# Mutating a minibinder against a bacterial DUF1273 domain-containing protein

Target sequence: MNIFSVSFFGHRQIDNPLHIESQLEEIISSLLKREEYIEFLVGRDGEFDQLVSSTIRRCKRRIRDDNSALIWVMPYPTAEFRDNEDSFRDYYDEIEICEQAATTHYKSAFQIRNRVMVDRSDLVILYVEHPSGGAYQTFGYVQKSGKKFINLAAEE

Starting binder sequence: MEFWEAYDRKRGGDPAARELGKAMMKVYRRLLRAGETAKAERLLERYAALVASPDFDFDPDDPEAFARRIWRLFGEILDEVLGQ

A model of the two together, with the target as the first chain:
């Protein structure tokens, strides 16, 4: 069984969600139709992450929902997670806590979580148009690592 | 996608079979992440044999009995694979 893993990173705020959503739908739909099994590795850090997650859920409902998992990888559990665990477990197929991030200083936890997700991935999808912030730092790591990627902000 | 094509021809998307397939893939992926590759491949082999067997023939007259049967058989596979 071939497992194809893909991670997503983008800015906390996005200006053109309809265009980005269209780009995401094309990539996600192609993966669902082409790959035997897909792990979709996502955060919940901002608008791009939530757009990715909602788009994956729609594509799975439309195409096939049993050859992929939508996996929320968090750096550490929060009170919000614990207070709403049933809703989150209904929304995501799986929820993981990144152990490396959870044992680290909180300021570093998100970057360590992101690097673990990148290292695990066959492909990284990004939305990075500004040379600042967590997604930009992650993009630098992706480029240095030689991992295959697509930056949606570089299109058009 | 050879596995999913054979599955679809035989079972046609029955909800119980779909949920069992999701459970199997979750265990399979966890075994791979833990470095238990031999166990993961044995799980997949045993699952594929179950799917190909008459035990995986859907009974439209009693879908609850079908569901109980395939989950029981999957539980037996898990006990054999993980119990070593």
């Amino acid at each position: 069984m071939n497992i194809f893993s893909v991670s997503f990173f983008g800015h906390r705020q996005i200006d053109n969600p309809l265009h980005i959503e269209s780009q995401l739908e094309e990539i996600i739909s192609s993966l669902l139709k082409r790959e035997e099994y897909i792990e979709f590795l996502v955060g919940r850090d901002g608008e791009f992450d939530q757009l990715v997650s909602s788009t994956i859920r729609r594509c799975k409902r439309r195409i096939r929902d049993d050859n992929s998992a939508l996996i929320w990888v968090m750096p550490y559990p929060t009170a919000e997670f614990r207070d709403n665990e049933d809703s989150f477990r209904d929304y995501y197929d799986e929820i993981e806590i990144c152990e490396q991030a959870a044992t680290t200083h909180y300021k570093s936890a998100f970057q360590i979580r992101n690097r673990v997700m990148v290292d695990r991935s066959d492909l990284v999808i990004l939305y990075v148009e500004h040379p600042s912030g967590g997604a930009y730092q992650t993009f630098g790591y992706v480029q240095k690592s030689g991992k295959k990627f697509i930056n949606l902000a570089a299109e058009e | 996608m050879e596995f999913w094509e054979a599955y679809d021809r035989k079972r046609g998307g029955d909800p119980a079979a779909r949920e069992l397939g999701k459970a199997m893939m979750k265990v399979y992926r966890r075994l791979l992440r833990a470095g238990e590759t031999a166990k993961a491949e044995r799980l997949l082999e045993r699952y594929a044999a179950l799917v190909a067997s008459p035990d995986f023939d859907f009974d439209p007259d009693d879908p609850e009995a079908f569901a109980r049967r395939i989950w029981r058989l999957f539980g037996e596979i898990l006990d054999e694979v993980l119990g070593q």

Every structure and every change in binding described here is a computed prediction, not a measurement.

## Binder helices 1 and 2

Problem: If the binder's Asp8 is mutated to Asn, does it lose grip on the target?

Solution: No, its predicted grip stays about the same. On helix 1, a salt bridge to target Arg64 becomes a hydrogen bond. Binder Tyr7 and Arg11 gain contacts while Trp4 loses some, so the changes may cancel. The starting design remains the template, the best design so far and the basis for the next mutant.

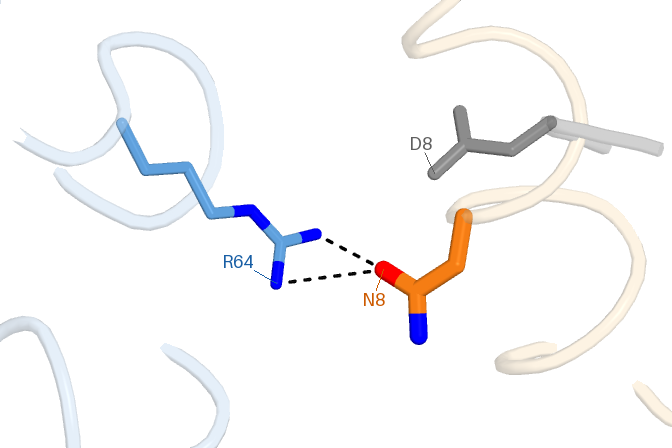
Asp8 to Asn beside target Arg64, with the old side chain in gray overlaid on the new pose, the new one in orange and the target in blue. Each close-up shows one of several predicted models, with close polar atoms joined by dashes; only those that persist from model to model count as bonds in the text.

Problem: Would I regret ordering a binder with Met1 to Lys and Arg29 to Met?

Solution: Not really; predicted binding is about unchanged, and the template stays. Binder Lys1 only grazes target Glu36. On helix 2, Met29 still lies against target Ile3, Tyr37 and Glu39 but gives up the salt bridges to target Glu39 and Glu94. Binder Arg30 takes over the latter, which may compensate.

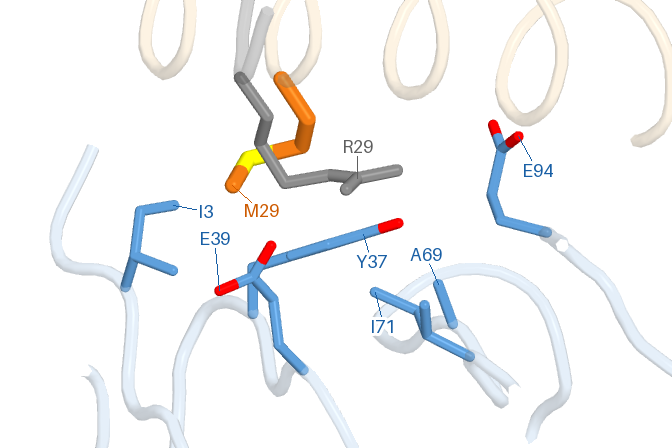
Arg29 to Met near target Ile3, Tyr37, Glu39 and Glu94.

Problem: If we mutate Gly21 to Phe, do we lose affinity?

Solution: No, we are predicted to gain it. Glycine makes no lasting contact from this spot on helix 2, whereas the ring rests against target Asp66. The added surface probably helps, and replacing glycine may also steady the helix. This mutant becomes the template.

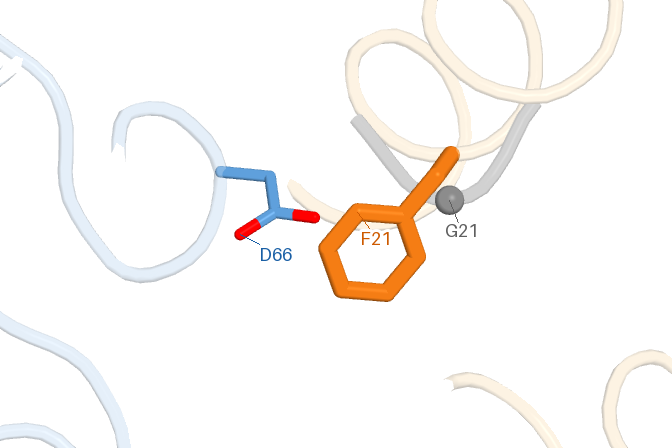
Gly21 to Phe beside target Asp66.

Problem: How would you describe the impact of Trp4 to Lys on binding?

Solution: Negligible, by prediction. The helix 1 tryptophan touches target Met1, Glu36, Tyr37, Arg64 and Asn67. Lysine holds none of these, and binder Asp8 loses its salt bridge too. The contacts do not explain why this costs so little. The template is unchanged.

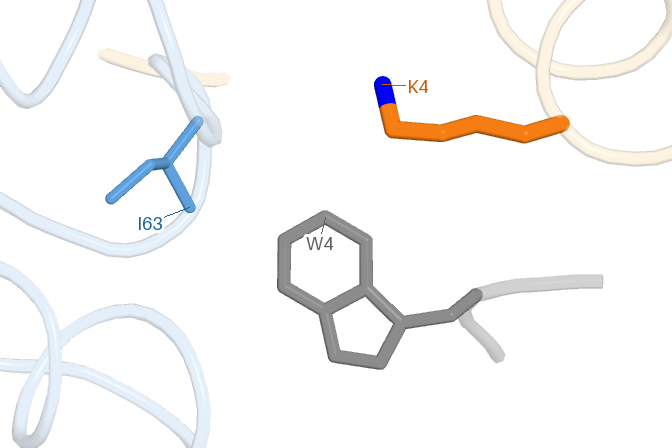
Trp4 to Lys near target Ile63, with the old binder overlaid on the new pose.

Problem: How do Tyr7 to His, Met25 to Ile, Tyr28 to Phe and Leu32 to Trp change the binder's engagement with the target?

Solution: They weaken the modelled engagement and are dropped. His7 loses the hydrogen bond to target Asp66, and Phe28, lacking a hydroxyl, loses the one to the backbone of target Met1. Ile25 keeps its predecessor's partners, and Trp32 meets target Ile3 more fully. Lost polar contacts may outweigh the added bulk, but no mutation is isolated.

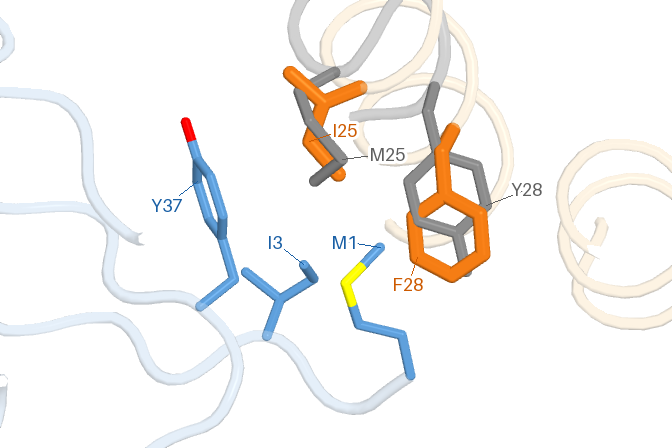
Met25 to Ile and Tyr28 to Phe near target Met1, Ile3 and Tyr37.

## The target's strands and its Arg64 loop

Problem: Does a mutant with Phe3 to Leu, Arg18 to Lys, Arg29 to Trp and Arg33 to Lys lose grip?

Solution: Yes, its predicted grip loosens greatly, and it cannot be placed reliably on the target. In the template, which stays, Arg29 and Arg33 pair with target Glu39, Glu94 and Glu96. Disrupting the match to this acidic patch is a plausible cause, though the other two mutations may contribute.

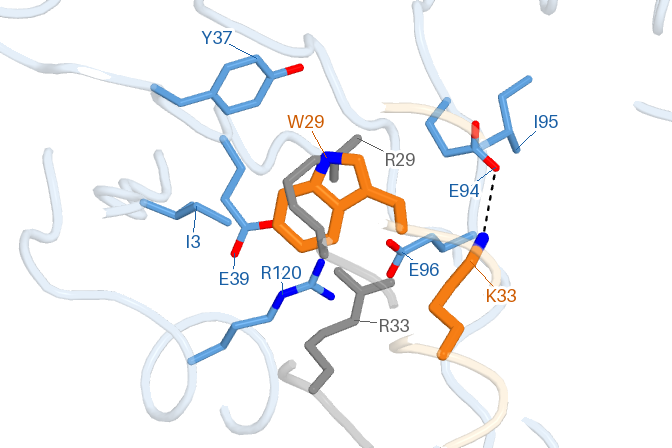
Arg29 to Trp and Arg33 to Lys near target Tyr37, Glu39, Glu94 and Glu96.

Problem: Is Trp4 to Arg with Val27 to Ile an order I would regret?

Solution: Not really; computed binding is much the same, so the template stands. Arg4 trades the ring's contacts for a salt bridge to target Asp66, but also approaches the positive target Arg64, so attraction and repulsion may offset. Binder position 27 makes no lasting contact either way.

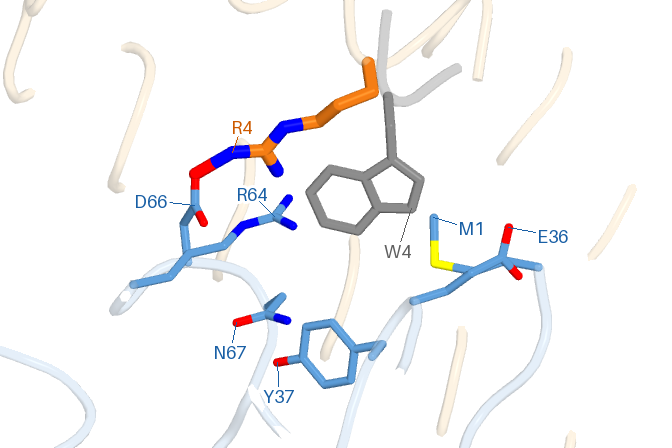
Trp4 to Arg near target Glu36, Arg64 and Asp66.

Problem: If we mutate Asp8 to Asn now that the binder carries Phe21, do we lose affinity?

Solution: No, predicted affinity rises, and Asn8 joins the template. The salt bridge to target Arg64 again becomes a hydrogen bond, and binder Arg11 settles against that arginine. This time binder Phe21 also reaches target Met1, and binder Lys22 leans on target Asp65. The same mutation is neutral in the starting design, so its value appears to depend on Phe21.

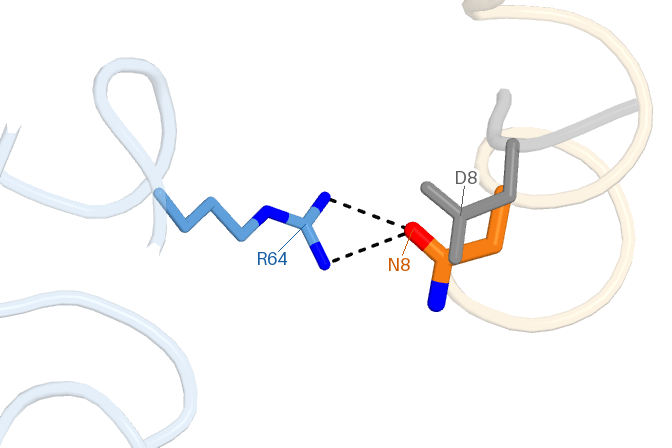
Asp8 to Asn beside target Arg64.

Problem: What is the impact of Glu2 to Asn, Phe3 to Ile, Arg29 to Ser and Leu32 to Pro?

Solution: Strongly negative, by prediction, with no trustworthy bound arrangement. Serine is probably too short to cover target Ile3, Tyr37 and Glu39 as arginine does, and proline may distort helix 2. The four effects cannot be separated, and none of the mutations is kept.

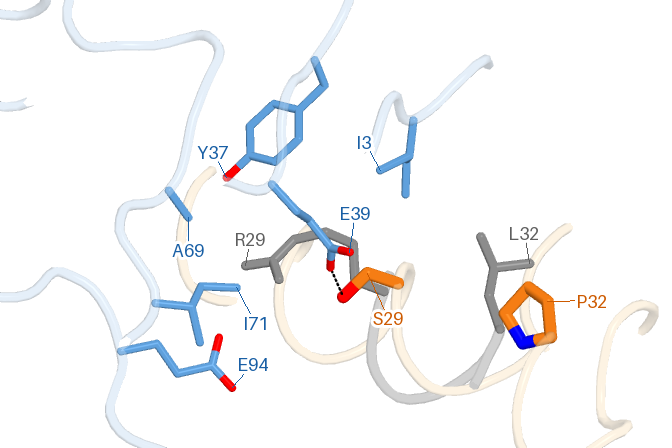
Arg29 to Ser and Leu32 to Pro near target Ile3, Tyr37, Glu39 and Glu94.

Problem: How do Trp4 to Arg, Glu5 to Lys, Asn8 to Glu and Lys26 to Arg change engagement?

Solution: They are predicted to weaken it, so the template stays. Arg4 sits near target Arg64 and Glu8 near target Asp66, both like-charge pairings, while the hydrogen bonds from binder positions 7 and 8 disappear. These changes seem likelier causes than Lys5, which has no steady partner, or Arg26, which still touches target Glu94.

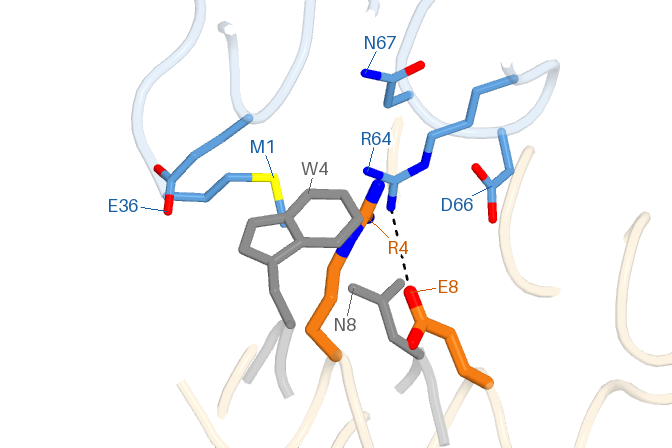
Trp4 to Arg and Asn8 to Glu near target Glu36, Arg64 and Asp66.

## Around target Met1 and Tyr37

Problem: Does the binder lose grip with Trp4 to Leu and Met25 to Ala?

Solution: No, its modelled grip tightens, and both mutations enter the template. Leu4 retains contact with target Glu36 and Ala25 with target Tyr37, while both release target Met1. Binder Tyr28 regains a hydrogen bond to that residue's backbone. Smaller side chains may let the helices seat better, though neither can be credited alone.

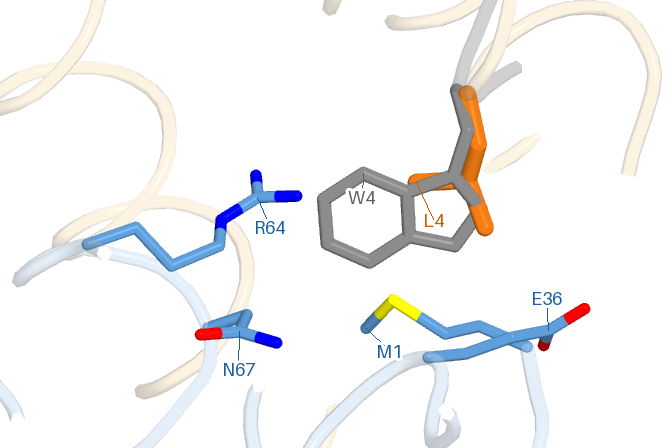
Trp4 to Leu near target Met1, Glu36, Arg64 and Asn67.

Problem: Would I regret ordering Arg29 to Gln?

Solution: Probably; predicted binding is far worse, and no convincing complex emerges. Binder Arg29 lies across target Ile3, Tyr37 and Glu39, hydrogen-bonds to that tyrosine and forms salt bridges with target Glu39 and Glu94. Charge alone may not explain the loss, since an earlier template tolerates methionine. Glutamine plausibly fails because it offers neither the charge nor a comparable nonpolar surface. The template keeps Arg29.

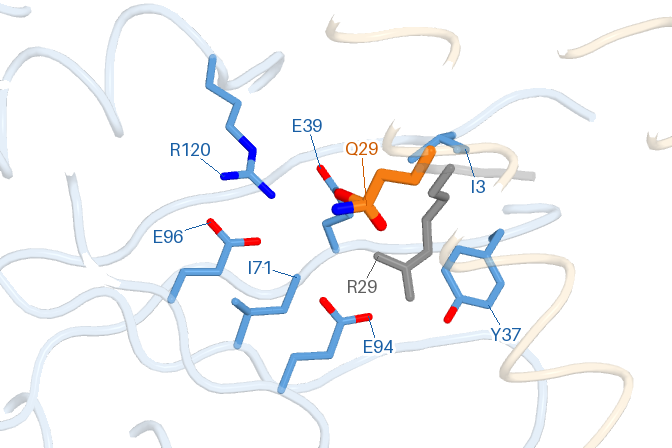
Arg29 to Gln near target Ile3, Tyr37, Glu39 and Glu94.

Problem: If we mutate Leu4 to Glu, Arg11 to Lys, Arg29 to Ile and Arg33 to His, do we lose affinity?

Solution: Yes, predicted affinity falls sharply, and the binder's placement becomes uncertain. Both arginines facing the target's strands are gone, and an acid replaces the leucine beside target Glu36. Either change could hurt, as could altering binder Arg11, which pairs with target Asp66. The template stays.

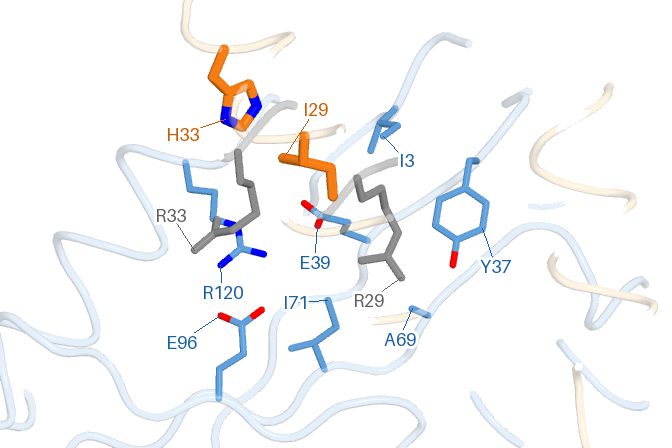
Arg29 to Ile and Arg33 to His near target Tyr37, Glu39, Glu96 and Arg120.

Problem: How would you describe the impact of Met24 to Phe, Glu41 to Asp, Ala52 to Met and Phe58 to Asn?

Solution: Positive, according to the prediction, and all four join the template. On helix 2, Phe24 presses against target Met1, which the old methionine only brushes, and binder Leu4 now reaches it too. The other mutations, in helix 3 and a loop, make no lasting target contact. Phe24 is thus the likeliest contributor, but it is not tested alone.

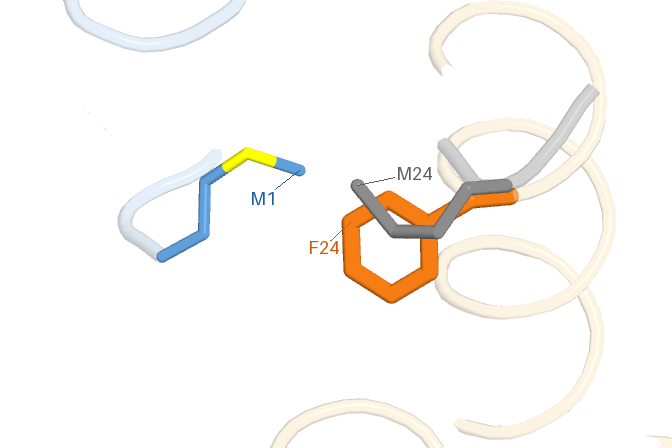
Met24 to Phe beside target Met1.

## Binder helix 2, from target Asp66 to Glu96

Problem: How do Phe21 to Tyr and Arg33 to Glu change engagement?

Solution: They weaken predicted engagement severely, leaving no dependable pose, and are discarded. Binder Arg33 pairs with target Glu96, so glutamate may be repelled despite the nearby target Arg120. Tyrosine's hydroxyl might also fit poorly among target Met1, Tyr37 and Asp66. Either or both could be responsible.

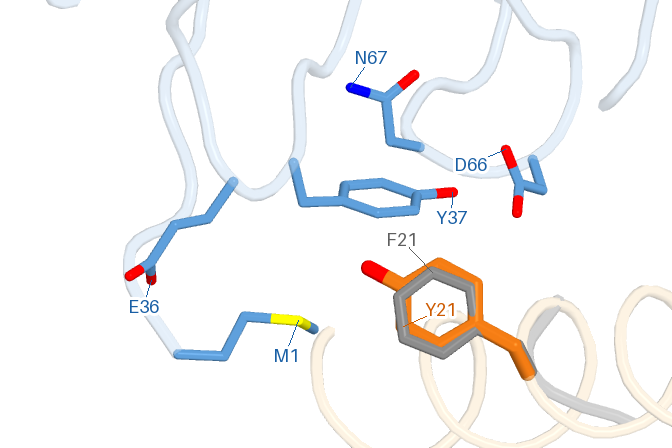
Phe21 to Tyr near target Met1, Tyr37 and Asp66, with the mutant overlaid on the template's pose.

Problem: Does a mutant with Tyr7 to Ala, Phe21 to Ile, Lys22 to Asn and Leu44 to Ile lose grip?

Solution: Yes, its computed grip is far looser. Ala7 cannot hydrogen-bond to target Asp66, Ile21 only skims that residue, and Asn22 loses the salt bridge to target Asp65. Binder Asn8 also releases target Arg64. The hold on this loop seems to unravel, and closer contact between Ile44 and target Met1 does not rescue it. The template stands.

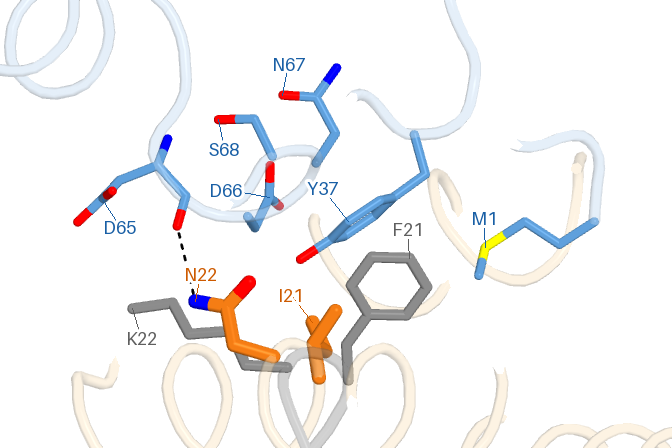
Lys22 to Asn and Phe21 to Ile near target Met1, Tyr37, Asp65 and Asp66.

Problem: Would I regret ordering Lys22 to Arg, Arg29 to Leu, Arg33 to Met and Leu44 to Phe?

Solution: Probably; binding is expected to be much worse, and no reliable complex is found. Nonpolar residues at binder positions 29 and 33 cannot form salt bridges with target Glu39, Glu94 and Glu96. That may be the main cost, although the other mutations could share the blame. The template is retained.

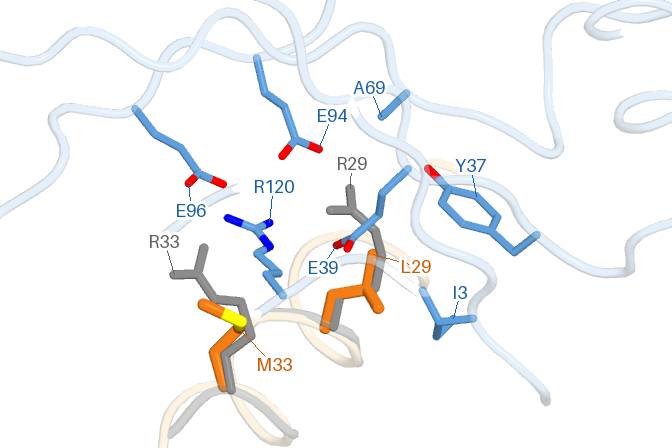
Arg29 to Leu and Arg33 to Met near target Glu39, Glu94 and Glu96, with the mutant overlaid on the template's pose.

Problem: If we mutate Leu4 to Trp, Asn8 to Asp, Arg18 to Ser and Phe21 to Asn, do we lose affinity?

Solution: Yes, predicted affinity falls, and the template stays. Asp8 restores the salt bridge to target Arg64, but Trp4 misses target Met1 and Ser18 scarcely reaches target Asp66. Asn21 offers a hydrogen bond to that aspartate's backbone in place of the ring's broad contact. Losing the ring probably matters, though this mutant does not isolate it.

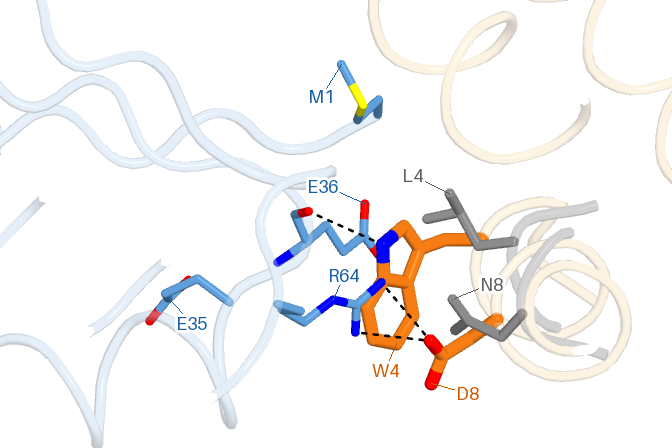
Leu4 to Trp and Asn8 to Asp near target Met1, Glu36 and Arg64.

## The whole interface

The best design carries Trp4 to Leu, Asp8 to Asn, Gly21 to Phe, Met24 to Phe, Met25 to Ala, Glu41 to Asp, Ala52 to Met and Phe58 to Asn. It is predicted to bind far better than the starting design, with a confidently modelled interface.

Final binder sequence: MEFLEAYNRKRGGDPAARELFKAFAKVYRRLLRAGETAKADRLLERYAALVMSPDFDNDPDDPEAFARRIWRLFGEILDEVLGQ

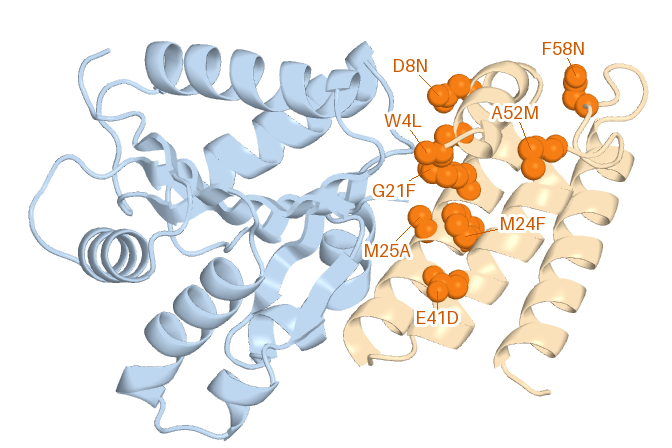
The final complex, with the target in pale blue, the binder in pale orange and side chains that differ from the start as orange spheres.

The predictions favor a binder whose helix 2 meets the target's acidic strands with Arg29 and Arg33. Position 29 appears to need a long side chain with nonpolar surface to cover target Ile3 and Tyr37; methionine is the only replacement tolerated, in a mutant where binder Arg30 supplies a salt bridge. The case for Arg33 is less direct, since it is never mutated alone.

Around target Met1 and Tyr37, they favor rings at binder positions 21, 24 and 28, with the clearest evidence for Phe21, alongside the smaller Leu4 and Ala25. Binder position 4 is fairly forgiving. At the target's Arg64 to Asp66 loop, they favor hydrogen bonds from binder Tyr7 and Asn8, the latter once Phe21 is present, and positive charge from binder Lys22.

They disfavor glutamine at binder position 29. On the weaker evidence of combined mutations, they also argue against replacing Arg29 and Arg33 together, putting glutamate at position 8 or 33, introducing proline into helix 2, or giving up Phe21.